Designing a minibinder against Cas2

The target is the CRISPR-associated endoribonuclease Cas2 from Acidithiobacillaceae.

Target sequence: MLIVVTYDIASDRARNRVAKLLLGWGERVQKSVYECRIDTPSQWLALREKVAKHLDVETDTVRYYSLCDADRVEISTDGYQEYREESDFYLL

Starting minibinder: QPPAWLLVPLPLEGGGEAFFLVPRASFEDPERFDRAIASLRRLEELSPSDKAAAVELFREVREEVLAQ

The predicted pose of the binder on its target:
Amino acid sequence: MLIVVTYDIASDRARNRVAKLLLGWGERVQKSVYECRIDTPSQWLALREKVAKHLDVETDTVRYYSLCDADRVEISTDGYQEYREESDFYLL
Amino acid sequence: QPPAWLLVPLPLEGGGEAFFLVPRASFEDPERFDRAIASLRRLEELSPSDKAAAVELFREVREEVLAQ
């Protein structure tokens, strides 16, 4: 499944750690916006836990948007970037 | 709020189960379904007999998805 991750993280150190973590799961599509490929429910939970460890609950927010296939095909981009589709299934 | 994903269990010939997480569109869109079938046949994680069973299972699930 495709998860869009957006974040607003105050600390430069925490922001860099979260960005590096998200690159292991997907691609940066905008400043502070990633499209992550999640193959299993346990990977989804692990991603959430690893991100949360770096957050200050008083200053930081992370939002996750789970996109169904209909939403993925409706993604539109102005400018140069073009969205690429992910796998047609995932073996867990 | 229909589910975007289906969890498809495959009983394995040697025992246990494999689980596929499949976007609903992979069953509804003919081009995506053909790609999914091609990808199933290339899976290195499954024996040839389990791959054949997976292909048949995906066809059966597709029939159910398209019927409703």
């Amino acid at each position: 499944m495709l998860i869009v991750v957006t974040y607003d993280i105050a600390s430069d150190r925490a922001r860099n750690r979260v960005a590096k973590l998200l690159l292991g799961w997907g691609e940066r599509v905008q400043k502070s916006v990633y499209e992550c490929r999640i193959d299993t429910p346990s990977q989804w939970l692990a991603l959430r836990e690893k991100v949360a460890k770096h957050l200050d609950v008083e200053t930081d927010t992370v939002r996750y948007y789970s996109l169904c296939d209909a939403d993925r095909v409706e993604i539109s981009t102005d400018g140069y970037q073009e969205y690429r589709e992910e796998s047609d299934f995932y073996l867990l | 709020q229909p589910p975007a994903w289906l969890l498809v269990p495959l009983p394995l010939e040697g025992g246990g189960e494999a689980f596929f997480l499949v976007p609903r569109a992979s069953f509804e869109d003919p081009e995506r379904f053909d790609r999914a079938i091609a990808s199933l046949r290339r899976l290195e994680e499954l024996s040839p007999s389990d791959k054949a069973a997976a292909v048949e299972l995906f066809r059966e699930v597709r029939e159910e998805v398209l019927a409703q």

All structures and binding outcomes here are computed predictions, not laboratory measurements.

Variant 1. Q: Binder F19 pairs its backbone with target L92 and packs against it, A36 rests on target F89, and A25 has no steady contact. What does F19N/A25G/A36K do? A: It is far inferior to the starting design by the score, and no reliable pose emerges. A long, charged lysine may fit poorly against a phenyl ring, though the other two mutations could also be responsible.

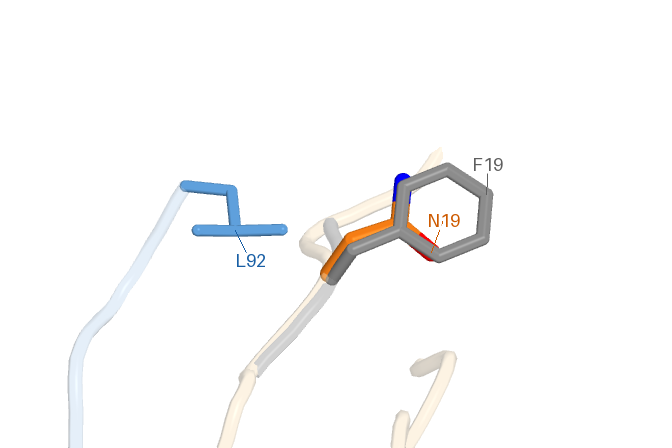
F19N near target L92; in the close-ups, old side chains are gray, new ones orange and target residues blue. The close-ups each come from a single predicted structure, whose polar contacts are dashed; the discussion ignores those that don't recur across predictions.

Variant 2. Q: How does W5V/A36H/E45W fare, given that these binder positions touch target Y90, F89 and L91, respectively? A: By the score it is far inferior, and its placement on the target is uncertain. It shrinks one contacting side chain and enlarges two, so lost packing and crowding are both plausible.

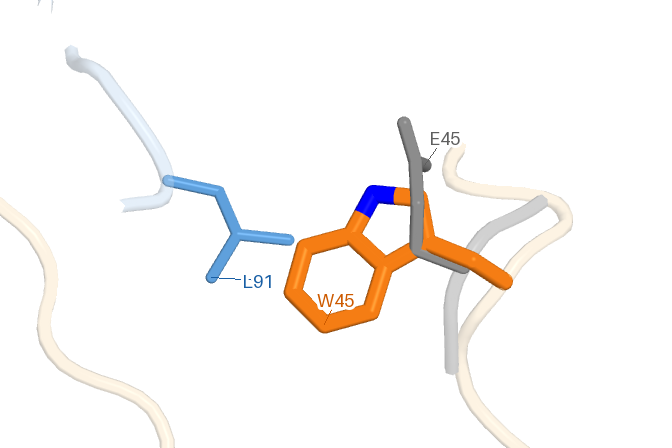
E45W beside target L91.

Variant 3. Q: Binder R35 forms a salt bridge with target D88, L43 lies against target F89, and A25 has no lasting partner. What follows from A25P/R35N/L43E? A: The variant is inferior by the score and cannot be placed with confidence. Asparagine cannot supply the positive charge, and glutamate is probably a poor replacement for leucine beside an aromatic ring.

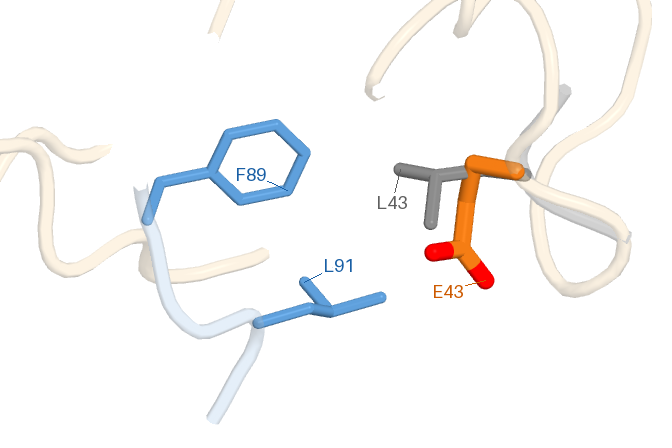
L43E with target F89 and L91.

Variant 4. Q: Binder Q1 makes no steady contact, while F19 meets target L92 through both backbone and side chain. What about Q1N/F19V? A: It is about level by the score, so the starting design remains the running best. The pose shifts, N1 stays free, and V19 keeps the backbone hydrogen bond but loses the packing. The phenyl ring appears dispensable when a strand-friendly valine takes its place.

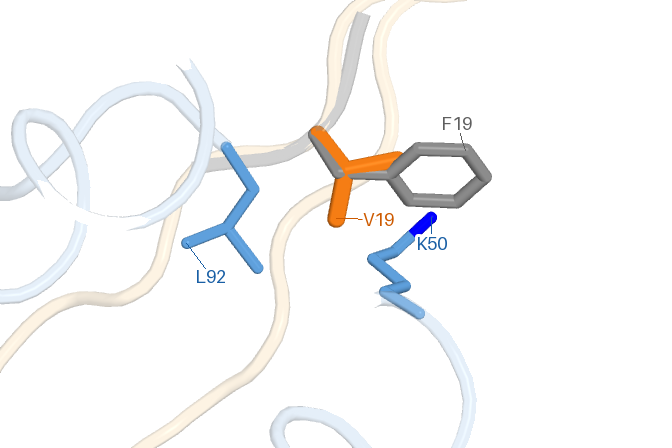
F19V with target K50 and L92.

Variant 5. Q: Binder L21 pairs with the backbone of target Y90 and packs against target L92. Binder S26 touches target D88 and hydrogen-bonds to its backbone. How does L21Q/S26T compare? A: It is superior by the score and becomes the running best. The pose shifts, yet Q21 and T26 make the same contacts as their predecessors, so those contacts do not explain the gain.

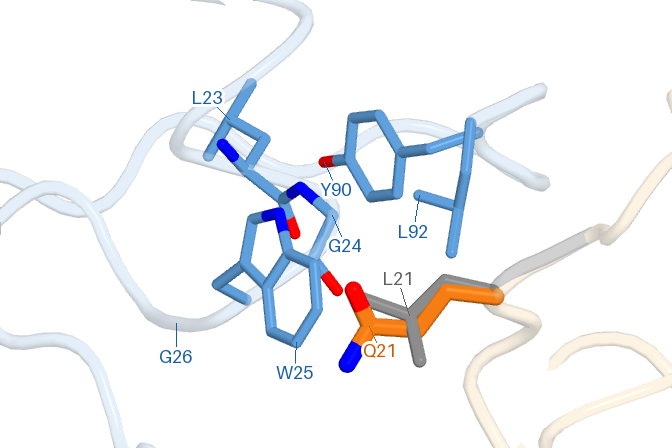
L21Q with target L23, G24, W25, G26, Y90 and L92.

Variant 6. Q: With binder R32 salt-bridged to target D88 and A36 next to target F89, what comes of R32Q/A36I? A: The result is far inferior to the running best by the score, with no dependable pose. Removing the charge or adding a branched side chain where alanine fitted could each account for this.

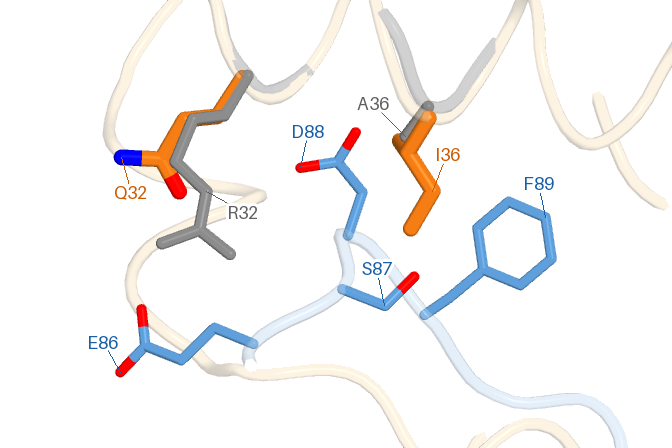
A36I and R32Q with target E86, S87, D88 and F89.

Variant 7. Q: Binder P23 only grazes target S87, D88 and F89, while S39 and F58 both press on that same F89. Where does P23Y/S39V/F58Y land? A: By the score it is far inferior, and the binder finds no convincing position. All three side chains grow around one short stretch of the target, which may overcrowd it.

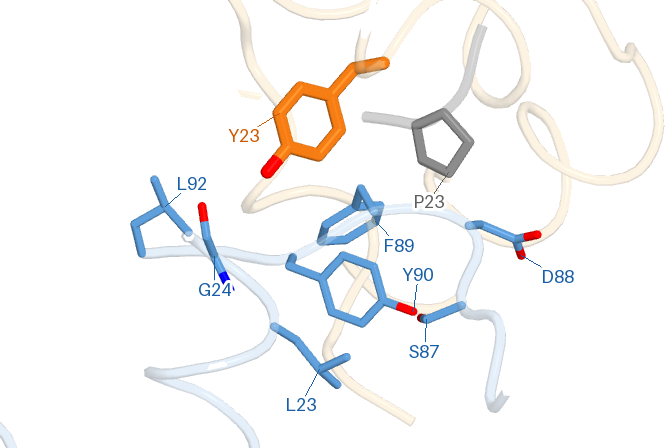
P23Y with target L23, G24, S87, D88, F89, Y90 and L92.

Variant 8. Q: In the running best, binder A4 has no steady partner, W5 just brushes target E27, and F19 still meets target L92. What does A4K/W5F/F19V bring? A: It is superior by the score, and all three mutations are carried forward. K4 forms a salt bridge with target D39 and a hydrogen bond to the backbone of target R37. Both K4 and F5 make backbone hydrogen bonds with target G24 and pack on target W25. Binder P3 now reaches target G24, and Q1 reaches target Q43, while V19 keeps only its backbone bond. Since F19V was part of a neutral variant earlier, the gain probably comes from this newly engaged N-terminus, though K4 and F5 cannot be credited separately.

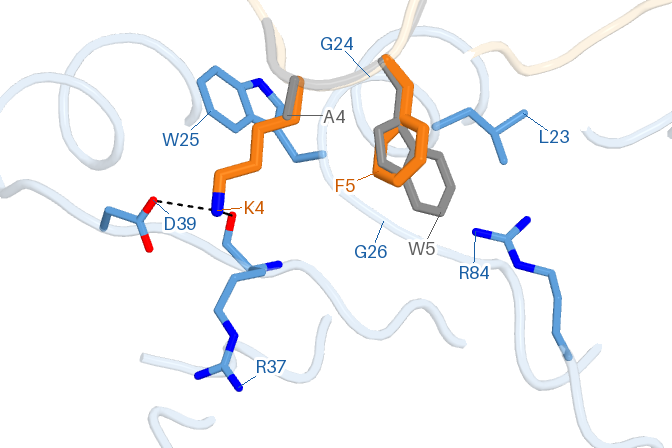
W5F and A4K with target L23, G24, W25, G26, R37, D39 and R84.

Variant 9. Q: Binder F5 now lies on target G24 and W25, F20 on target F89 and L91, and F58 on target F89. What happens with F5Q/F20H/F58Y? A: It proves far inferior by the score and yields no trustworthy pose. Three phenylalanines become more polar at once, which likely weakens the predicted hydrophobic packing at both patches.

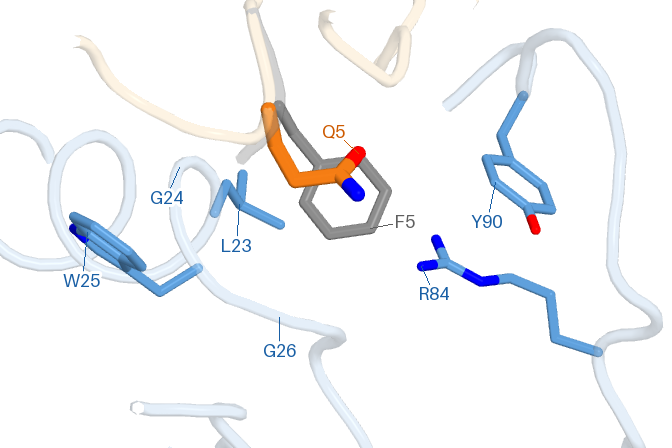
F5Q with target L23, G24, W25, G26, R84 and Y90.

Variant 10. Q: Binder F5 covers target G24 and W25, P23 touches target D88, and L40 touches target F89. How does F5Y/P23R/L40M turn out? A: By the score it is inferior. Y5 and M40 keep the old contacts, and R23 gains a salt bridge with target E86 and hydrogen bonds to the backbone of target S87 and D88. Binder Q1 trades its hydrogen bond from target Q43 to S42. These contacts leave the decline unexplained, although losing proline's rigidity is one possibility.

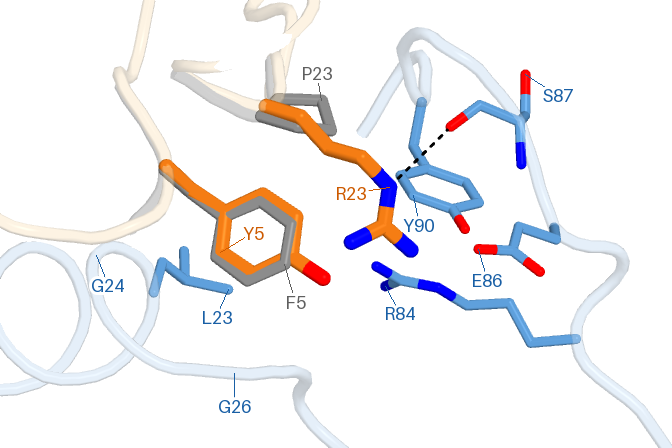
F5Y and P23R with target L23, G24, G26, R84, E86, S87 and Y90.

Variant 11. Q: Binder P2 skims target W25. In the current pose, binder Q21 hydrogen-bonds to target R84 and the backbone of target L23 and G26, besides contacting target Y90 and L92. What is the effect of P2S/Q21L? A: The variant is inferior by the score. L21 still pairs with target Y90 and packs on it and L92, but leucine cannot make the side-chain hydrogen bonds. The pose shifts, S2 has no steady contact, and binder Q1 and P3 lose their hold on target Q43 and G24. This suggests that Q21 helps tie the two target patches together, though P2S may contribute.

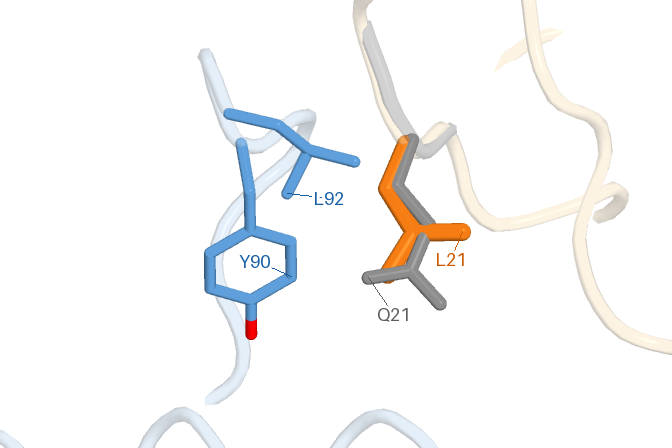
Q21L with target Y90 and L92.

Variant 12. Q: Binder F5 sits on target G24 and W25, Q21 makes its several hydrogen bonds, and R32 holds target D88 and the backbone of target S87. How about F5V/Q21G/R32K? A: It comes out far inferior by the score. In a shifted pose, V5 loses contact, G21 keeps only the backbone bond to target Y90, and K32 hardly reaches target D88. Binder Q1 and P3 also lose contacts, although V19 gains packing on target L92. Shorter side chains seem unable to span these gaps, even where the charge is kept.

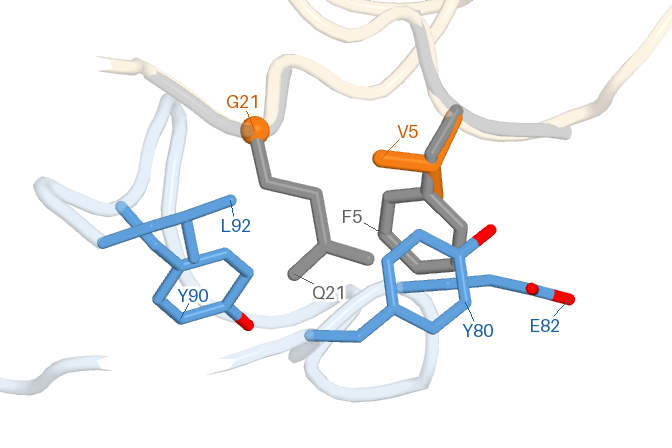
Q21G and F5V with target Y80, E82, Y90 and L92.

Variant 13. Q: Binder P3 rests on target G24 and W25, and both R32 and R35 form salt bridges with target D88. What does P3Y/R32E/R35L do? A: Far inferior by the score, it has no reliable pose. Both positive partners of the aspartate are gone and one is now negative, so repulsion is a likely contributor.

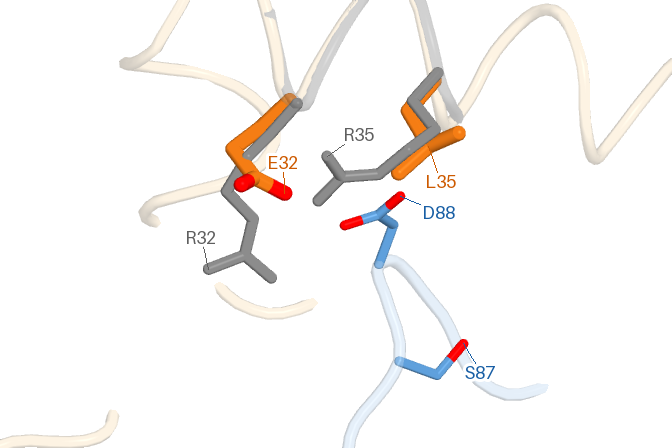
R35L and R32E with target S87 and D88.

Variant 14. Q: Binder K4 and F5 engage target G24 and W25, K4 also reaches target R37 and D39, and T26 contacts target D88. What if K4A/F5W/T26S restores the starting residues? A: The score places it far inferior to the running best. S26 makes the same contacts as T26, but A4 and W5 make no steady ones, and binder Q1 and P3 lose contacts too. The loss probably reflects release of the N-terminus, mirroring variant 8.

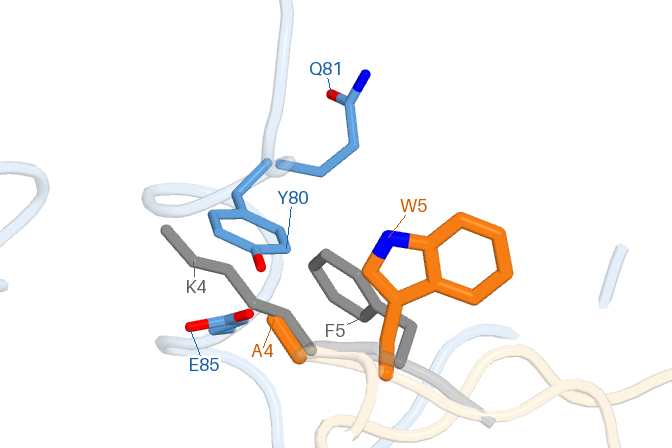
F5W and K4A with target Y80, Q81 and E85.

Variant 15. Q: Binder L7 packs against target K20 and L23, and A36 and S39 against target F89. How does L7M/A36Q/S39G fare? A: This one is far inferior by the score, and its pose is unresolved. Glutamine may crowd the target's ring, while glycine removes a contacting side chain and tends to destabilize a helix.

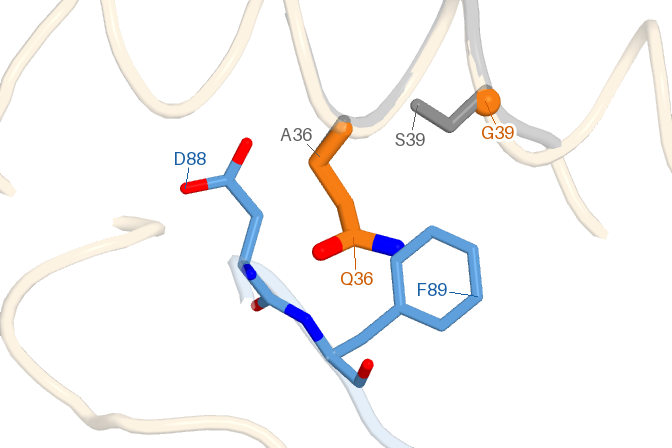
A36Q and S39G with target D88 and F89.

Variant 16. Q: Binder Q1 hydrogen-bonds to and packs on target Q43, P2 lightly touches target W25, and F58 meets target F89. What results from Q1N/P2L/F58Y? A: By the score it is superior, making it the running best. N1 hydrogen-bonds to target S42 and packs on both S42 and Q43. L2 still only skims target W25, Y58 stays on target F89, and binder A36 eases away from that ring. A better-seated N-terminus may be the reason, but no mutation is isolated. F58Y is evidently tolerable here, which suggests its companions mattered more in variants 7 and 9.

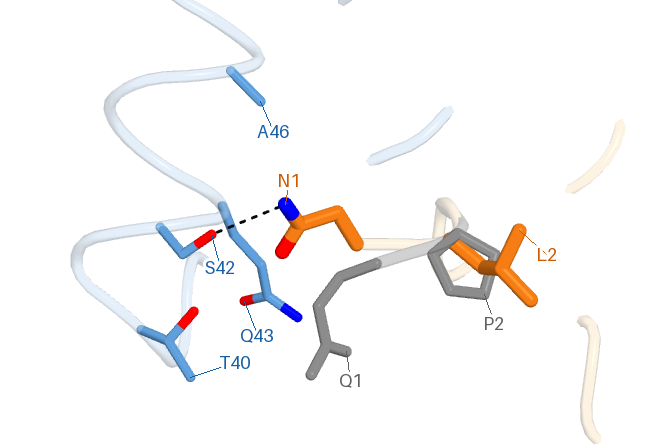
Q1N and P2L with target T40, S42, Q43 and A46.

Variant 17. Q: Binder E31 has no steady contact, and A36 now only grazes target D88 and F89. What about E31A/A36L? A: It is far inferior by the score, with no confident placement. Lysine, histidine, isoleucine, glutamine and now leucine at binder position 36 have all accompanied a lost pose. Their shared feature is size, suggesting little room there, although none was tested alone.

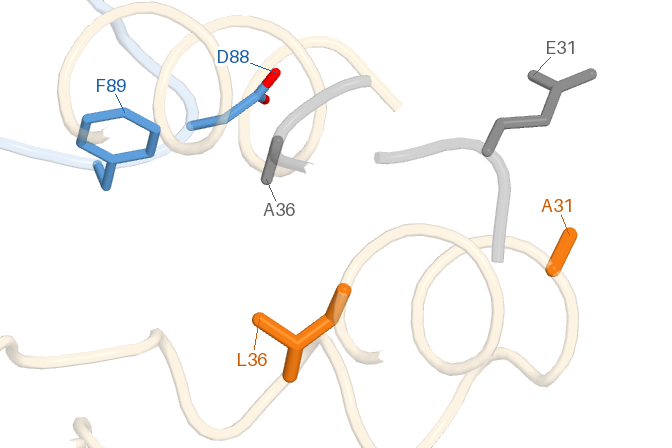
A36L and E31A with target D88 and F89.

Variant 18. Q: Binder V19 pairs with the backbone of target L92, F20 packs on target F89 and L91, and T26 hydrogen-bonds to the backbone of target D88. How does V19W/F20K/T26H compare? A: The variant is far inferior by the score and gives no dependable pose. Lysine probably suits the hydrophobic site poorly, and the two bulky rings may disturb the neighboring hydrogen bonds.

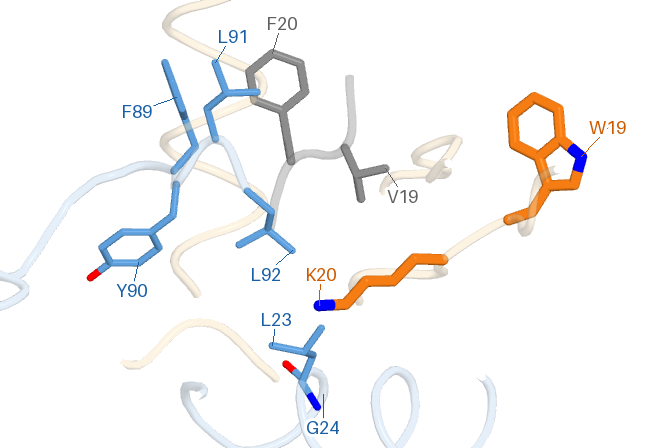
V19W and F20K with target L23, G24, F89, Y90, L91 and L92.

The overall best is variant 16, which carries Q1N/P2L/A4K/W5F/F19V/L21Q/S26T/F58Y. It is far superior to the starting design by the score, and its interface is predicted with confidence.

Final sequence: NLPKFLLVPLPLEGGGEAVFQVPRATFEDPERFDRAIASLRRLEELSPSDKAAAVELYREVREEVLAQ

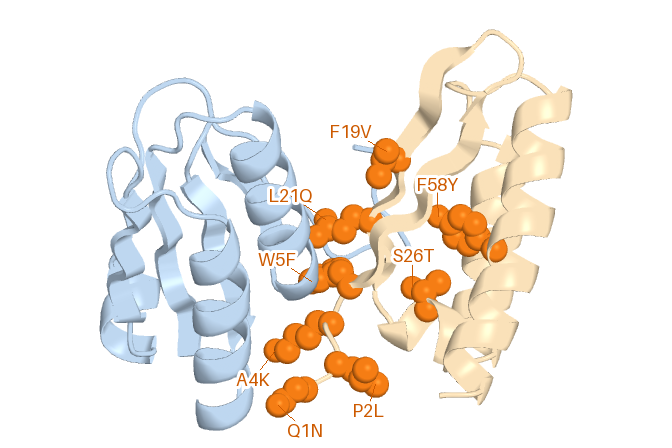
The final complex, with the target pale blue, the binder pale orange and side chains that differ from the start as orange spheres.

The predictions favor a binder that holds two parts of this target. At the target's C-terminal tail, binder positions 19 and 21 supply backbone pairing with L92 and Y90, and valine suffices at 19. Target F89 is best surrounded by mostly hydrophobic side chains, here binder F20, V22, L40, L43 and Y58, with small residues at 36 and 39. Target D88 is matched by arginines at binder positions 32 and 35 and a small hydroxyl side chain at 26.

At the second patch, the predictions favor binder P3 and F5 against target G24 and W25, a lysine at 4 to reach target D39, L7 against target K20 and L23, and a polar amide at 1 near target S42 and Q43. Glutamine at binder position 21 links the patches through hydrogen bonds. Although the mutations were all tested in combination, the predictions argue against enlarging binder position 36, placing charges against target F89, replacing the arginines that face target D88, or giving up binder K4, F5 and Q21.